Student: The target is the MlaB component, a STAS-domain protein, of the ABC-type transporter Mla from Marinospirillum, possibly one domain of the full sequence.
Target sequence: MKARLSSLALATWKLSGEVDRDQAAALVAALEIRTGENPCVDLLEASGGAALLLVLLSWYRECENRGVKLTLTNPSEQLMKVAELSDLHQLLPFTRQTAAG
Starting binder, a 75-residue minibinder: MSTKEKKKRLKRELKRLVKEFDPEFAEEVEEDVDDLVDELSDSVVALIAEQISAMKSMPKKQARRILRVILDLLQ

The two are predicted to dock like this:
């Protein structure tokens, strides 16, 4: 299914669906990053390869520019593998096992 | 700047970056990149241009990895 970014609560988001390259720019713009709010994006139902990685990188850079801390929860094994092959897993703020919530 | 001009600039920049970071792949990219970029929507062209701009202020090792992700996106 096509990807969608949903706001679950203040600074709490869920990305769901398969991210394709034509949706990437819209998804980058959809995350509202406000000073003093540390966004958390749940990736449990999100899929995608390079397009998803570029969205996450763009969110990370914008959060860094605004001085807030991005957290990415529940990345799939496939996403982690793609990120590790590109050596981006240490740059991106993934939370792997302890984000039970 | 028109979509055609943005794509022409993107094709040129991608070819230059591949020659700099992965010269063994440069010959294949030179033949394929024109068609691959022509298929992109305006939004994807803009997204890639933003990534390339960000790469200019990165360490070279990290920039190369971003380039690999961009090339994967084109496929």
């Amino acid at each position: 299914m096509k990807a969608r970014l949903s706001s679950l609560a203040l600074a709490t988001w869920k990305l769901s669906g398969e991210v394709d390259r034509d949706q990437a720019a819209a998804l980058v713009a959809a995350l509202e990053i406000r000073t003093g709010e540390n966004p958390c994006v749940d990736l449990l139902e999100a899929s995608g390869g390079a397009a998803l990685l570029l969205v996450l990188l763009s969110w990370y850079r914008e959060c860094e520019n605004r001085g807030v801390k991005l957290t990415l929860t529940n990345p799939s094994e496939q996403l982690m593998k793609v990120a590790e092959l590109s050596d981006l897993h240490q740059l991106l703020p993934f939370t792997r096992q302890t984000a039970a919530g | 700047m028109s979509t055609k001009e943005k794509k022409k600039r993107l094709k040129r920049e991608l070819k230059r970056l591949v020659k700099e970071f992965d010269p063994e792949f440069a010959e294949e990219v030179e033949e394929d990149v024109d068609d691959l970029v022509d298929e992109l929507s305006d939004s994807v062209v803009a997204l890639i241009a933003e990534q390339i701009s960000a790469m200019k202020s990165m360490p070279k090792k990290q920039a190369r990895r971003i380039l690999r992700v961009i090339l994967d996106l084109l496929q």
All structures and outcomes discussed here are computed, not measured. Trial 1 makes Q51->N/L73->A/L74->D in the binder. Q51 is in its third helix, L73 and L74 near the end of its fourth. How does that compare with the start?

Tutor: It is far inferior by the score, so the starting design remains the current lead. There, the binder's Q51 packs against the target's L54 and hydrogen-bonds to S58 and R61. L73 packs on the target's R21, A50 and A51, and the backbones of L73 and L74 both hydrogen-bond to R21. With the replacements, none of the three residues has a reliably predicted position. Shorter side chains at 51 and 73 and a charge at 74 probably fill this surface less well, but the trial can't divide the blame.

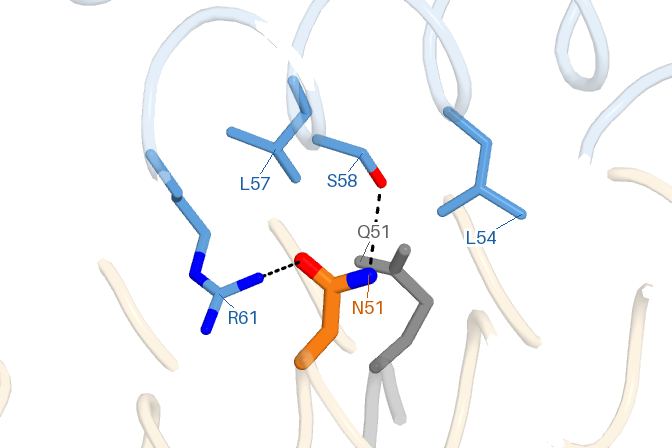
Close-up of Q51->N, with the old side chain gray, the new one orange and the target's L54, L57, S58 and R61 blue. Dashes in these pictures mark polar contacts in a single prediction; the discussion ignores those that don't recur across predictions.

Student: Trial 2 is a single replacement, A54->I, also in the binder's third helix. What does the larger side chain do?

Tutor: By the score it is inferior, and the current lead stays. Both A54 and I54 pack on the target's R61, so the direct contact survives. What disappears is the hydrogen bond from the binder's neighboring Q51 to that same R61. The likely reason is bulk: isoleucine takes up room beside an arginine that Q51 also uses.

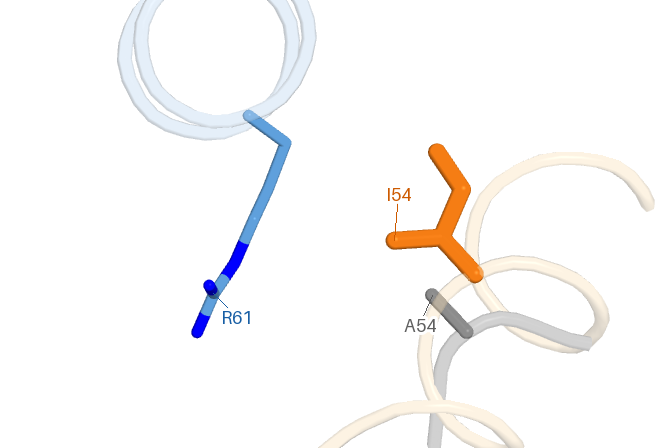
Close-up of A54->I beside the target's R61.

Student: In trial 3, L47->W/L73->M/L74->Y go in together, one in the third helix and two in the fourth. Where does that land?

Tutor: Far inferior by the score; the lead is unchanged. The binder's L47 starts out packed on the target's L54, while L73 and L74 hold R21 as described before. The prediction gives no dependable placement for W47, M73 or Y74. Three larger or reshaped side chains may not fit together here, though which one matters most is unknown.

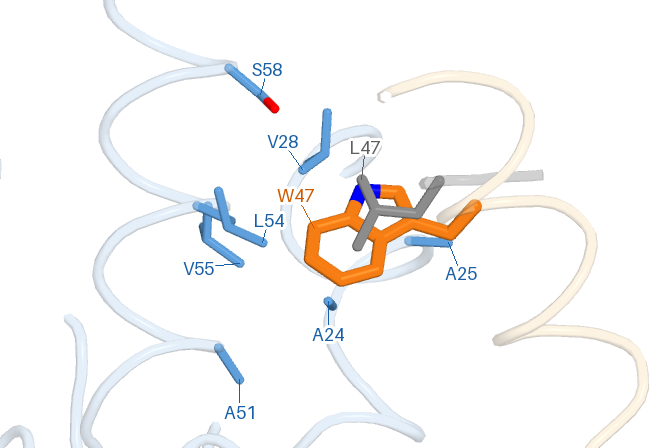
Close-up of L47->W near the target's A24, A25, V28, A51, L54, V55 and S58.

Student: Trial 4 returns to position 47 alone, with L47->F. Does an aromatic ring suit this spot?

Tutor: This one is far superior by the score, and it becomes the current lead. L47 touches only the target's L54, whereas F47 packs on A24, A25, V28, L54 and V55. These are small or greasy residues, and a flat, hydrophobic ring plausibly covers more of them than leucine can. As the only replacement, it earns the whole predicted gain.

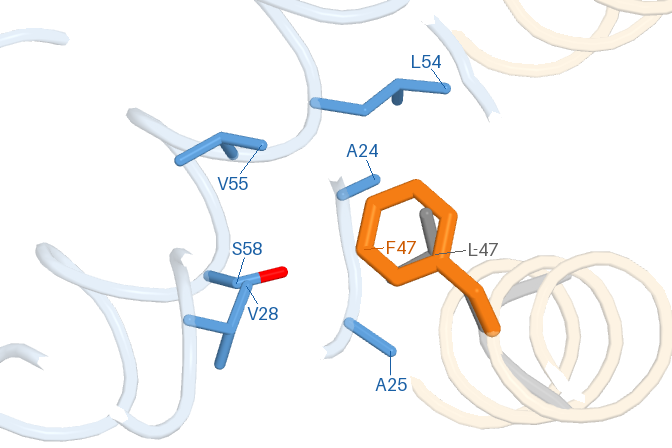
Close-up of L47->F with the target's A24, A25, V28, L54, V55 and S58.

Student: Trial 5 tries the same exchange at another leucine, L73->F, near the end of the fourth helix. Is phenylalanine as useful there?

Tutor: No, it is inferior by the score, so the lead with F47 stands. F73 still packs on the target's R21, A50, A51 and L54, just as L73 does. The difference is the hydrogen bond from the backbone of residue 73 to R21, which is gone. Perhaps the bulkier ring shifts the helix end slightly, at the cost of that bond.

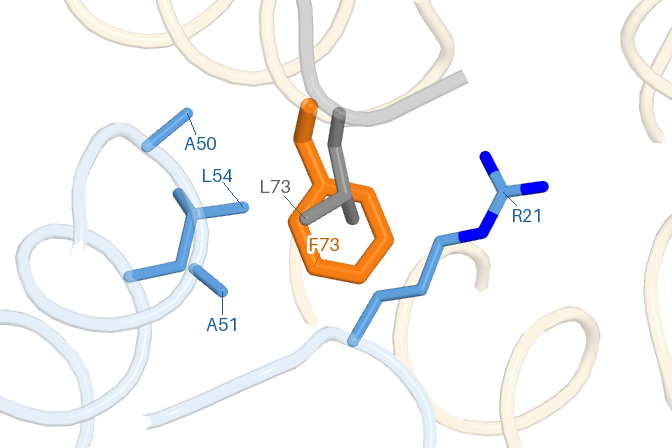
Close-up of L73->F with the target's R21, A50, A51 and L54.

Student: Trial 6 combines S43->T/I66->V/V69->K: the first in helix three, the others in helix four. What happens?

Tutor: The combination is inferior by the score and isn't carried forward. T43 makes the same marginal contact with the target's D22 and A25 as S43. V66 loses the firm packing I66 has on L57 and L88. K69 keeps A50 and L54, gives up L53, and gains packing and a hydrogen bond at S86. Elsewhere, the binder's L40 and S41 lose their contacts with R21 and D22, while M58 gains packing on R61. A charged lysine among greasy target residues is a plausible cost, but the three effects can't be separated.

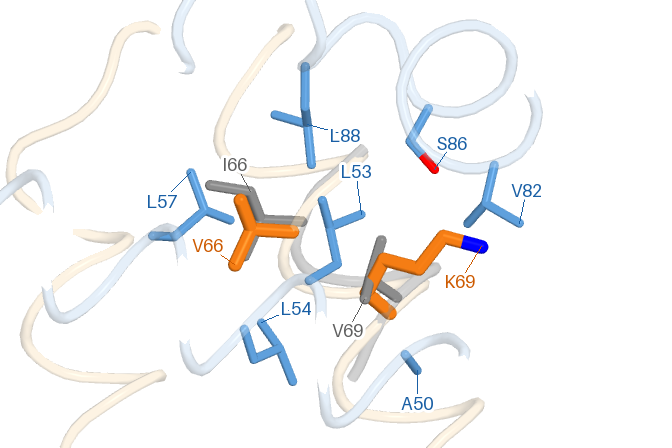
Close-up of V69->K and I66->V with the target's A50, L53, L54, L57, V82, S86 and L88.

Student: Trial 7 places an acid in the loop before helix three: L40->D. The target's R21 is close by, so does the opposite charge help?

Tutor: The design is far inferior by the score, and the current lead holds. D40 does form a salt bridge with the target's R21 and still packs on it. Also, the binder's Q62 gains packing on L91 while I66 loses L88. These contacts don't account for so large a drop. One possibility is that burying a charge costs more than the new bridge returns.

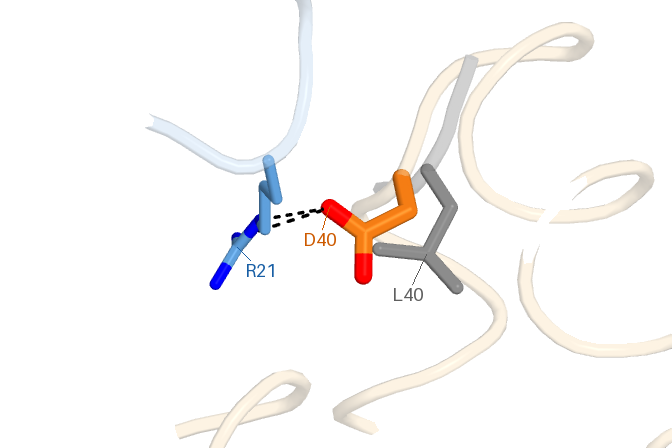
Close-up of L40->D facing the target's R21.

Student: Trial 8 alters three residues of helix four, Q62->T/R65->S/L74->I. What do the predictions say?

Tutor: Together they are superior by the score, and this design is the new current lead. R65 packs on the target's S86 and D87; S65 instead hydrogen-bonds to the backbone of S86 and packs on L88. T62 adds slight contact with L88 to the slight contact with L91. I74 loses its backbone hydrogen bond to R21, and the binder's Q51 no longer packs on L54. The small, polar serine may suit the loop around S86, but the gain belongs to the set, not to any one member.

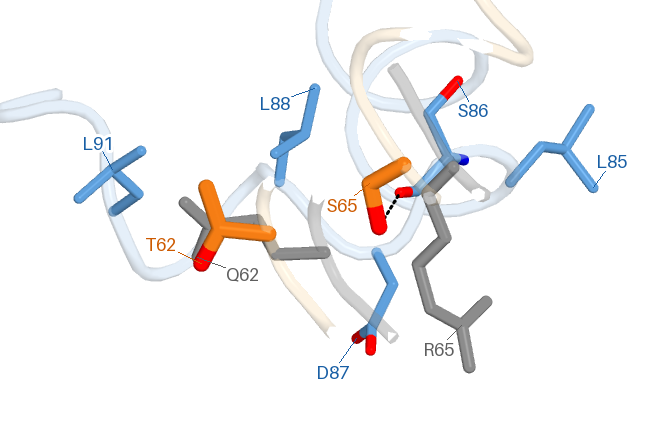
Close-up of R65->S and Q62->T with the target's L85, S86, D87, L88 and L91.

Student: Next, trial 9: E50->R/V69->T/L73->F, with E50 in the third helix and the others in the fourth. How does it fare?

Tutor: It is inferior by the score, leaving the lead in place. Residue 50 has no steady contact with the target either way. T69 packs on the same A50, L53 and L54 as V69. F73 adds A24 to its packing, yet again lacks the backbone hydrogen bond to R21, and the binder's D72 comes away from A50. The loss at 73 echoes trial 5, so it is a reasonable suspect, though not an isolated one.

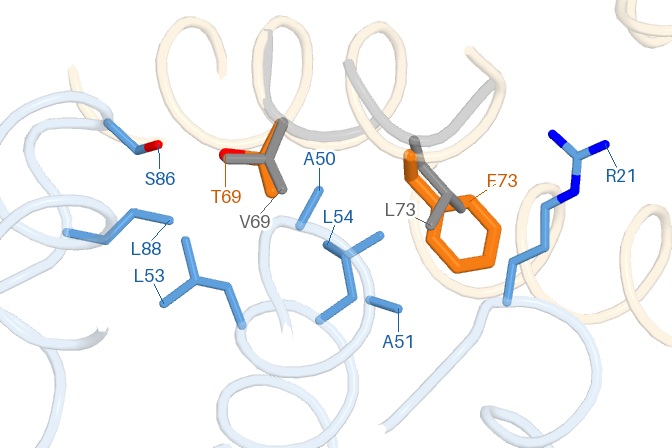
Close-up of L73->F and V69->T with the target's R21, A50, A51, L53, L54, S86 and L88.

Student: Trial 10 is E5->Q in the binder's first helix, which removes a negative charge. Any effect?

Tutor: By the score it is neither superior nor inferior, and the lead is kept. Neither E5 nor Q5 has a steady contact with the target, which fits the flat result.

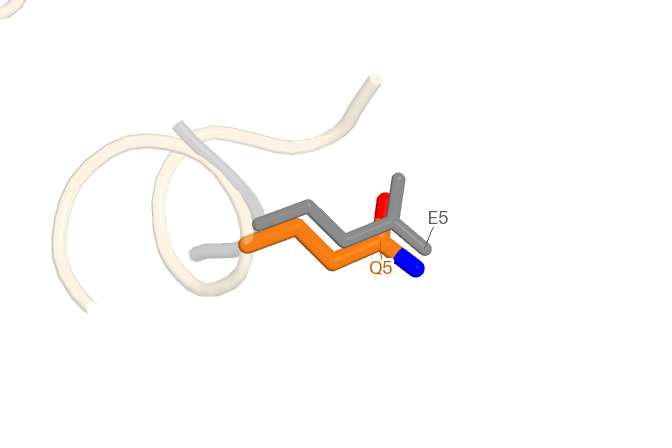
Close-up of E5->Q, with no target residue close enough to be drawn.

Student: Trial 11 brings larger side chains to helix four: S65->F/V69->M/D72->Y. Do they cover the target better?

Tutor: They are inferior by the score, so nothing is carried forward. F65 packs on the target's S86 and L88 but cannot replace serine's hydrogen bond to the S86 backbone. M69 keeps all of V69's contacts. Y72 has only a faint touch on A50, where D72 packs, and L73 loses L54. Losing a polar side chain at 65 may contribute, but the cause is shared among three replacements.

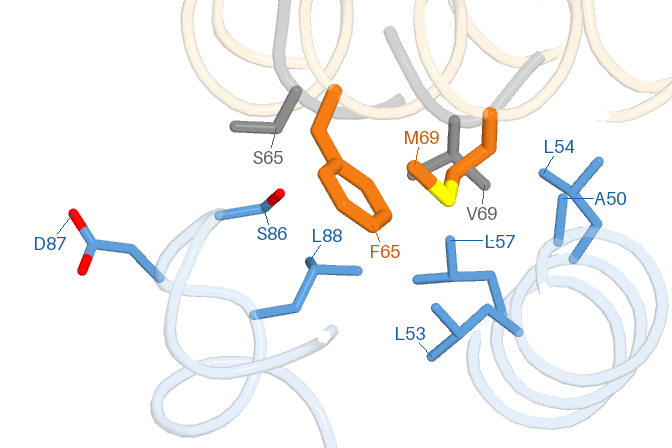
Close-up of V69->M and S65->F with the target's A50, L53, L54, L57, S86, D87 and L88.

Student: Trial 12 is K61->H, at the start of helix four. The lysine has an acid opposite it, doesn't it?

Tutor: The result is level with the current lead by the score, which therefore stays. K61 does form a salt bridge with the target's D87, and H61 has no steady contact at all. Losing the bridge at no predicted cost suggests that it adds little, perhaps because it lies exposed to water.

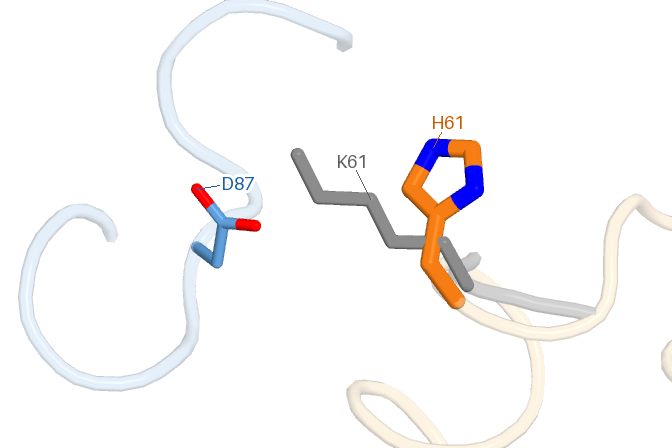
Close-up of K61->H near the target's D87.

Student: Trial 13 joins S41->R/S65->I/V69->S, one in the loop and two in helix four. What is the verdict?

Tutor: Far inferior by the score, with the lead unchanged. R41 loses the hydrogen bond S41 makes to the target's D22. I65 packs on S86 and L88 without the bond to the S86 backbone. S69 keeps only L54, dropping A50 and L53, and D72 also loses A50. A small polar side chain at 69 probably leaves greasy surface uncovered, but the damage is spread over all three sites.

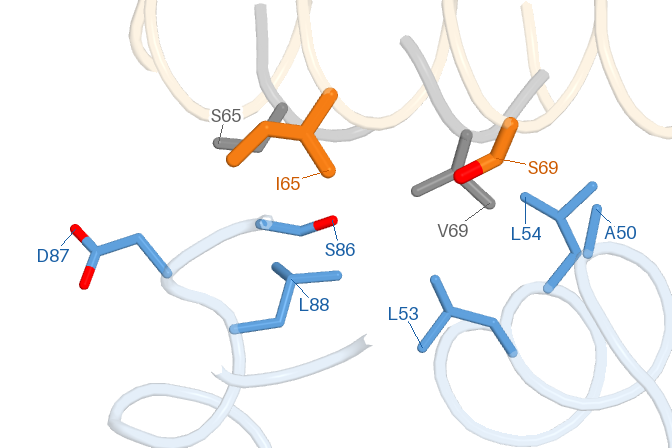
Close-up of V69->S and S65->I with the target's A50, L53, L54, S86, D87 and L88.

Student: Trial 14 tests position 73 by itself with L73->H. Can a polar ring work there?

Tutor: It is far inferior by the score, and the lead remains. H73 packs on the target's R21, A51 and L54 but loses A50 and the backbone hydrogen bond to R21. S41's bond to D22 goes too. New packing by the binder's F47 on V28 and Q51 on L54 doesn't compensate. Histidine is more polar than leucine, which likely suits this greasy patch poorly.

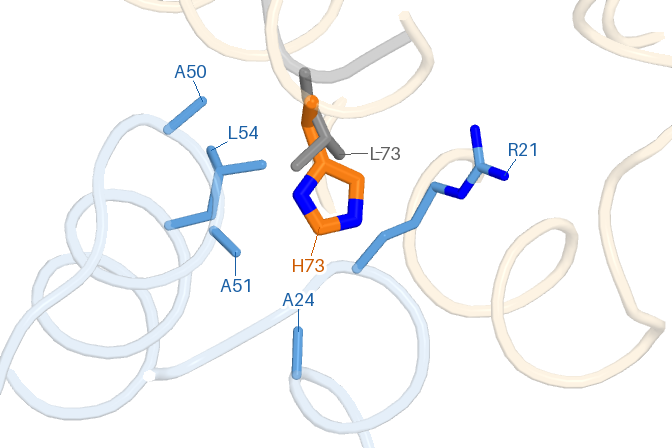
Close-up of L73->H with the target's R21, A24, A50, A51 and L54.

Student: Trial 15 is F21->L in the first helix. Does trimming that ring matter?

Tutor: It makes no real difference by the score, and the current lead is retained. Neither side chain has a steady contact with the target, so the interface gives no reason to expect a change.

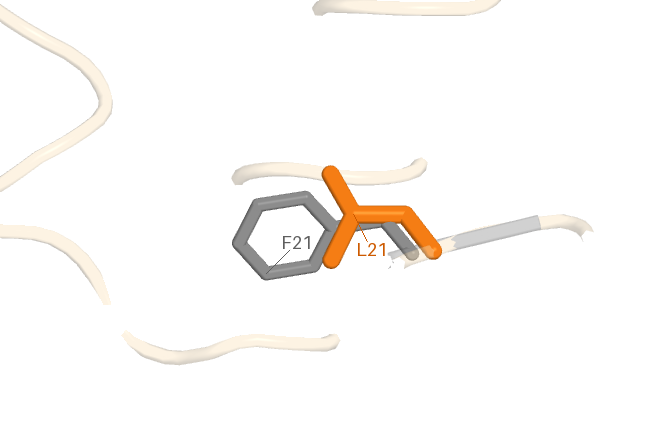
Close-up of F21->L, with no target residue close enough to be drawn.

Student: Trial 16 combines A54->Q/I66->V/I70->F, across helices three and four. How does it compare?

Tutor: It is far inferior by the score, and the lead stays. Oddly, contacts are gained: Q54 hydrogen-bonds to the target's R61 through both side chain and backbone, S57 bonds to R61, and F47 reaches V28. V66 packs on L57 rather than L88, and F70 stays on L54. The contacts don't explain the drop.

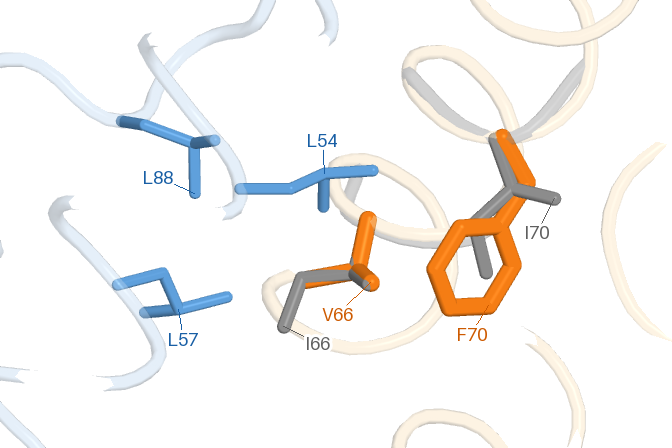
Close-up of I66->V and I70->F with the target's L54, L57 and L88.

Student: So which design is best overall?

Tutor: The one from trial 8, carrying L47->F/Q62->T/R65->S/L74->I. It is far superior to the start by the score, and its interface is predicted with confidence.
Final binder sequence: MSTKEKKKRLKRELKRLVKEFDPEFAEEVEEDVDDLVDELSDSVVAFIAEQISAMKSMPKKTARSILRVILDLIQ

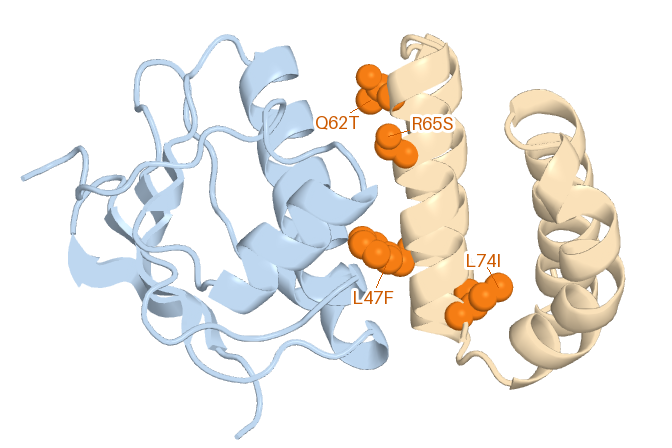
The whole final complex, with the target pale blue, the binder pale orange and the side chains that differ from the start as orange spheres.

Student: What does this target want from a binder, then?

Tutor: The predictions favor a greasy core with a few well-placed polar contacts. Position 47 is the clearest case: phenylalanine suits the target's A24, A25 and L54, while tryptophan fails only in company. Position 73 wants leucine, which packs on A50, A51 and L54 as its backbone bonds to R21; phenylalanine and histidine each fall short alone. Position 40 favors leucine over aspartate, even with R21 nearby. At 54, small alanine beats isoleucine beside R61.

Other lessons are less certain, because the replacements came in groups. Valine at 69 and isoleucine at 66 look worth keeping, and serine at 65 seems to suit the S86 backbone better than phenylalanine or isoleucine. Positions 5, 21 and 61 tolerate the one change tried at each. Avoid putting charge into the greasy patch, adding bulk where the fit is already close, or trusting a new hydrogen bond or salt bridge to pay for lost fit.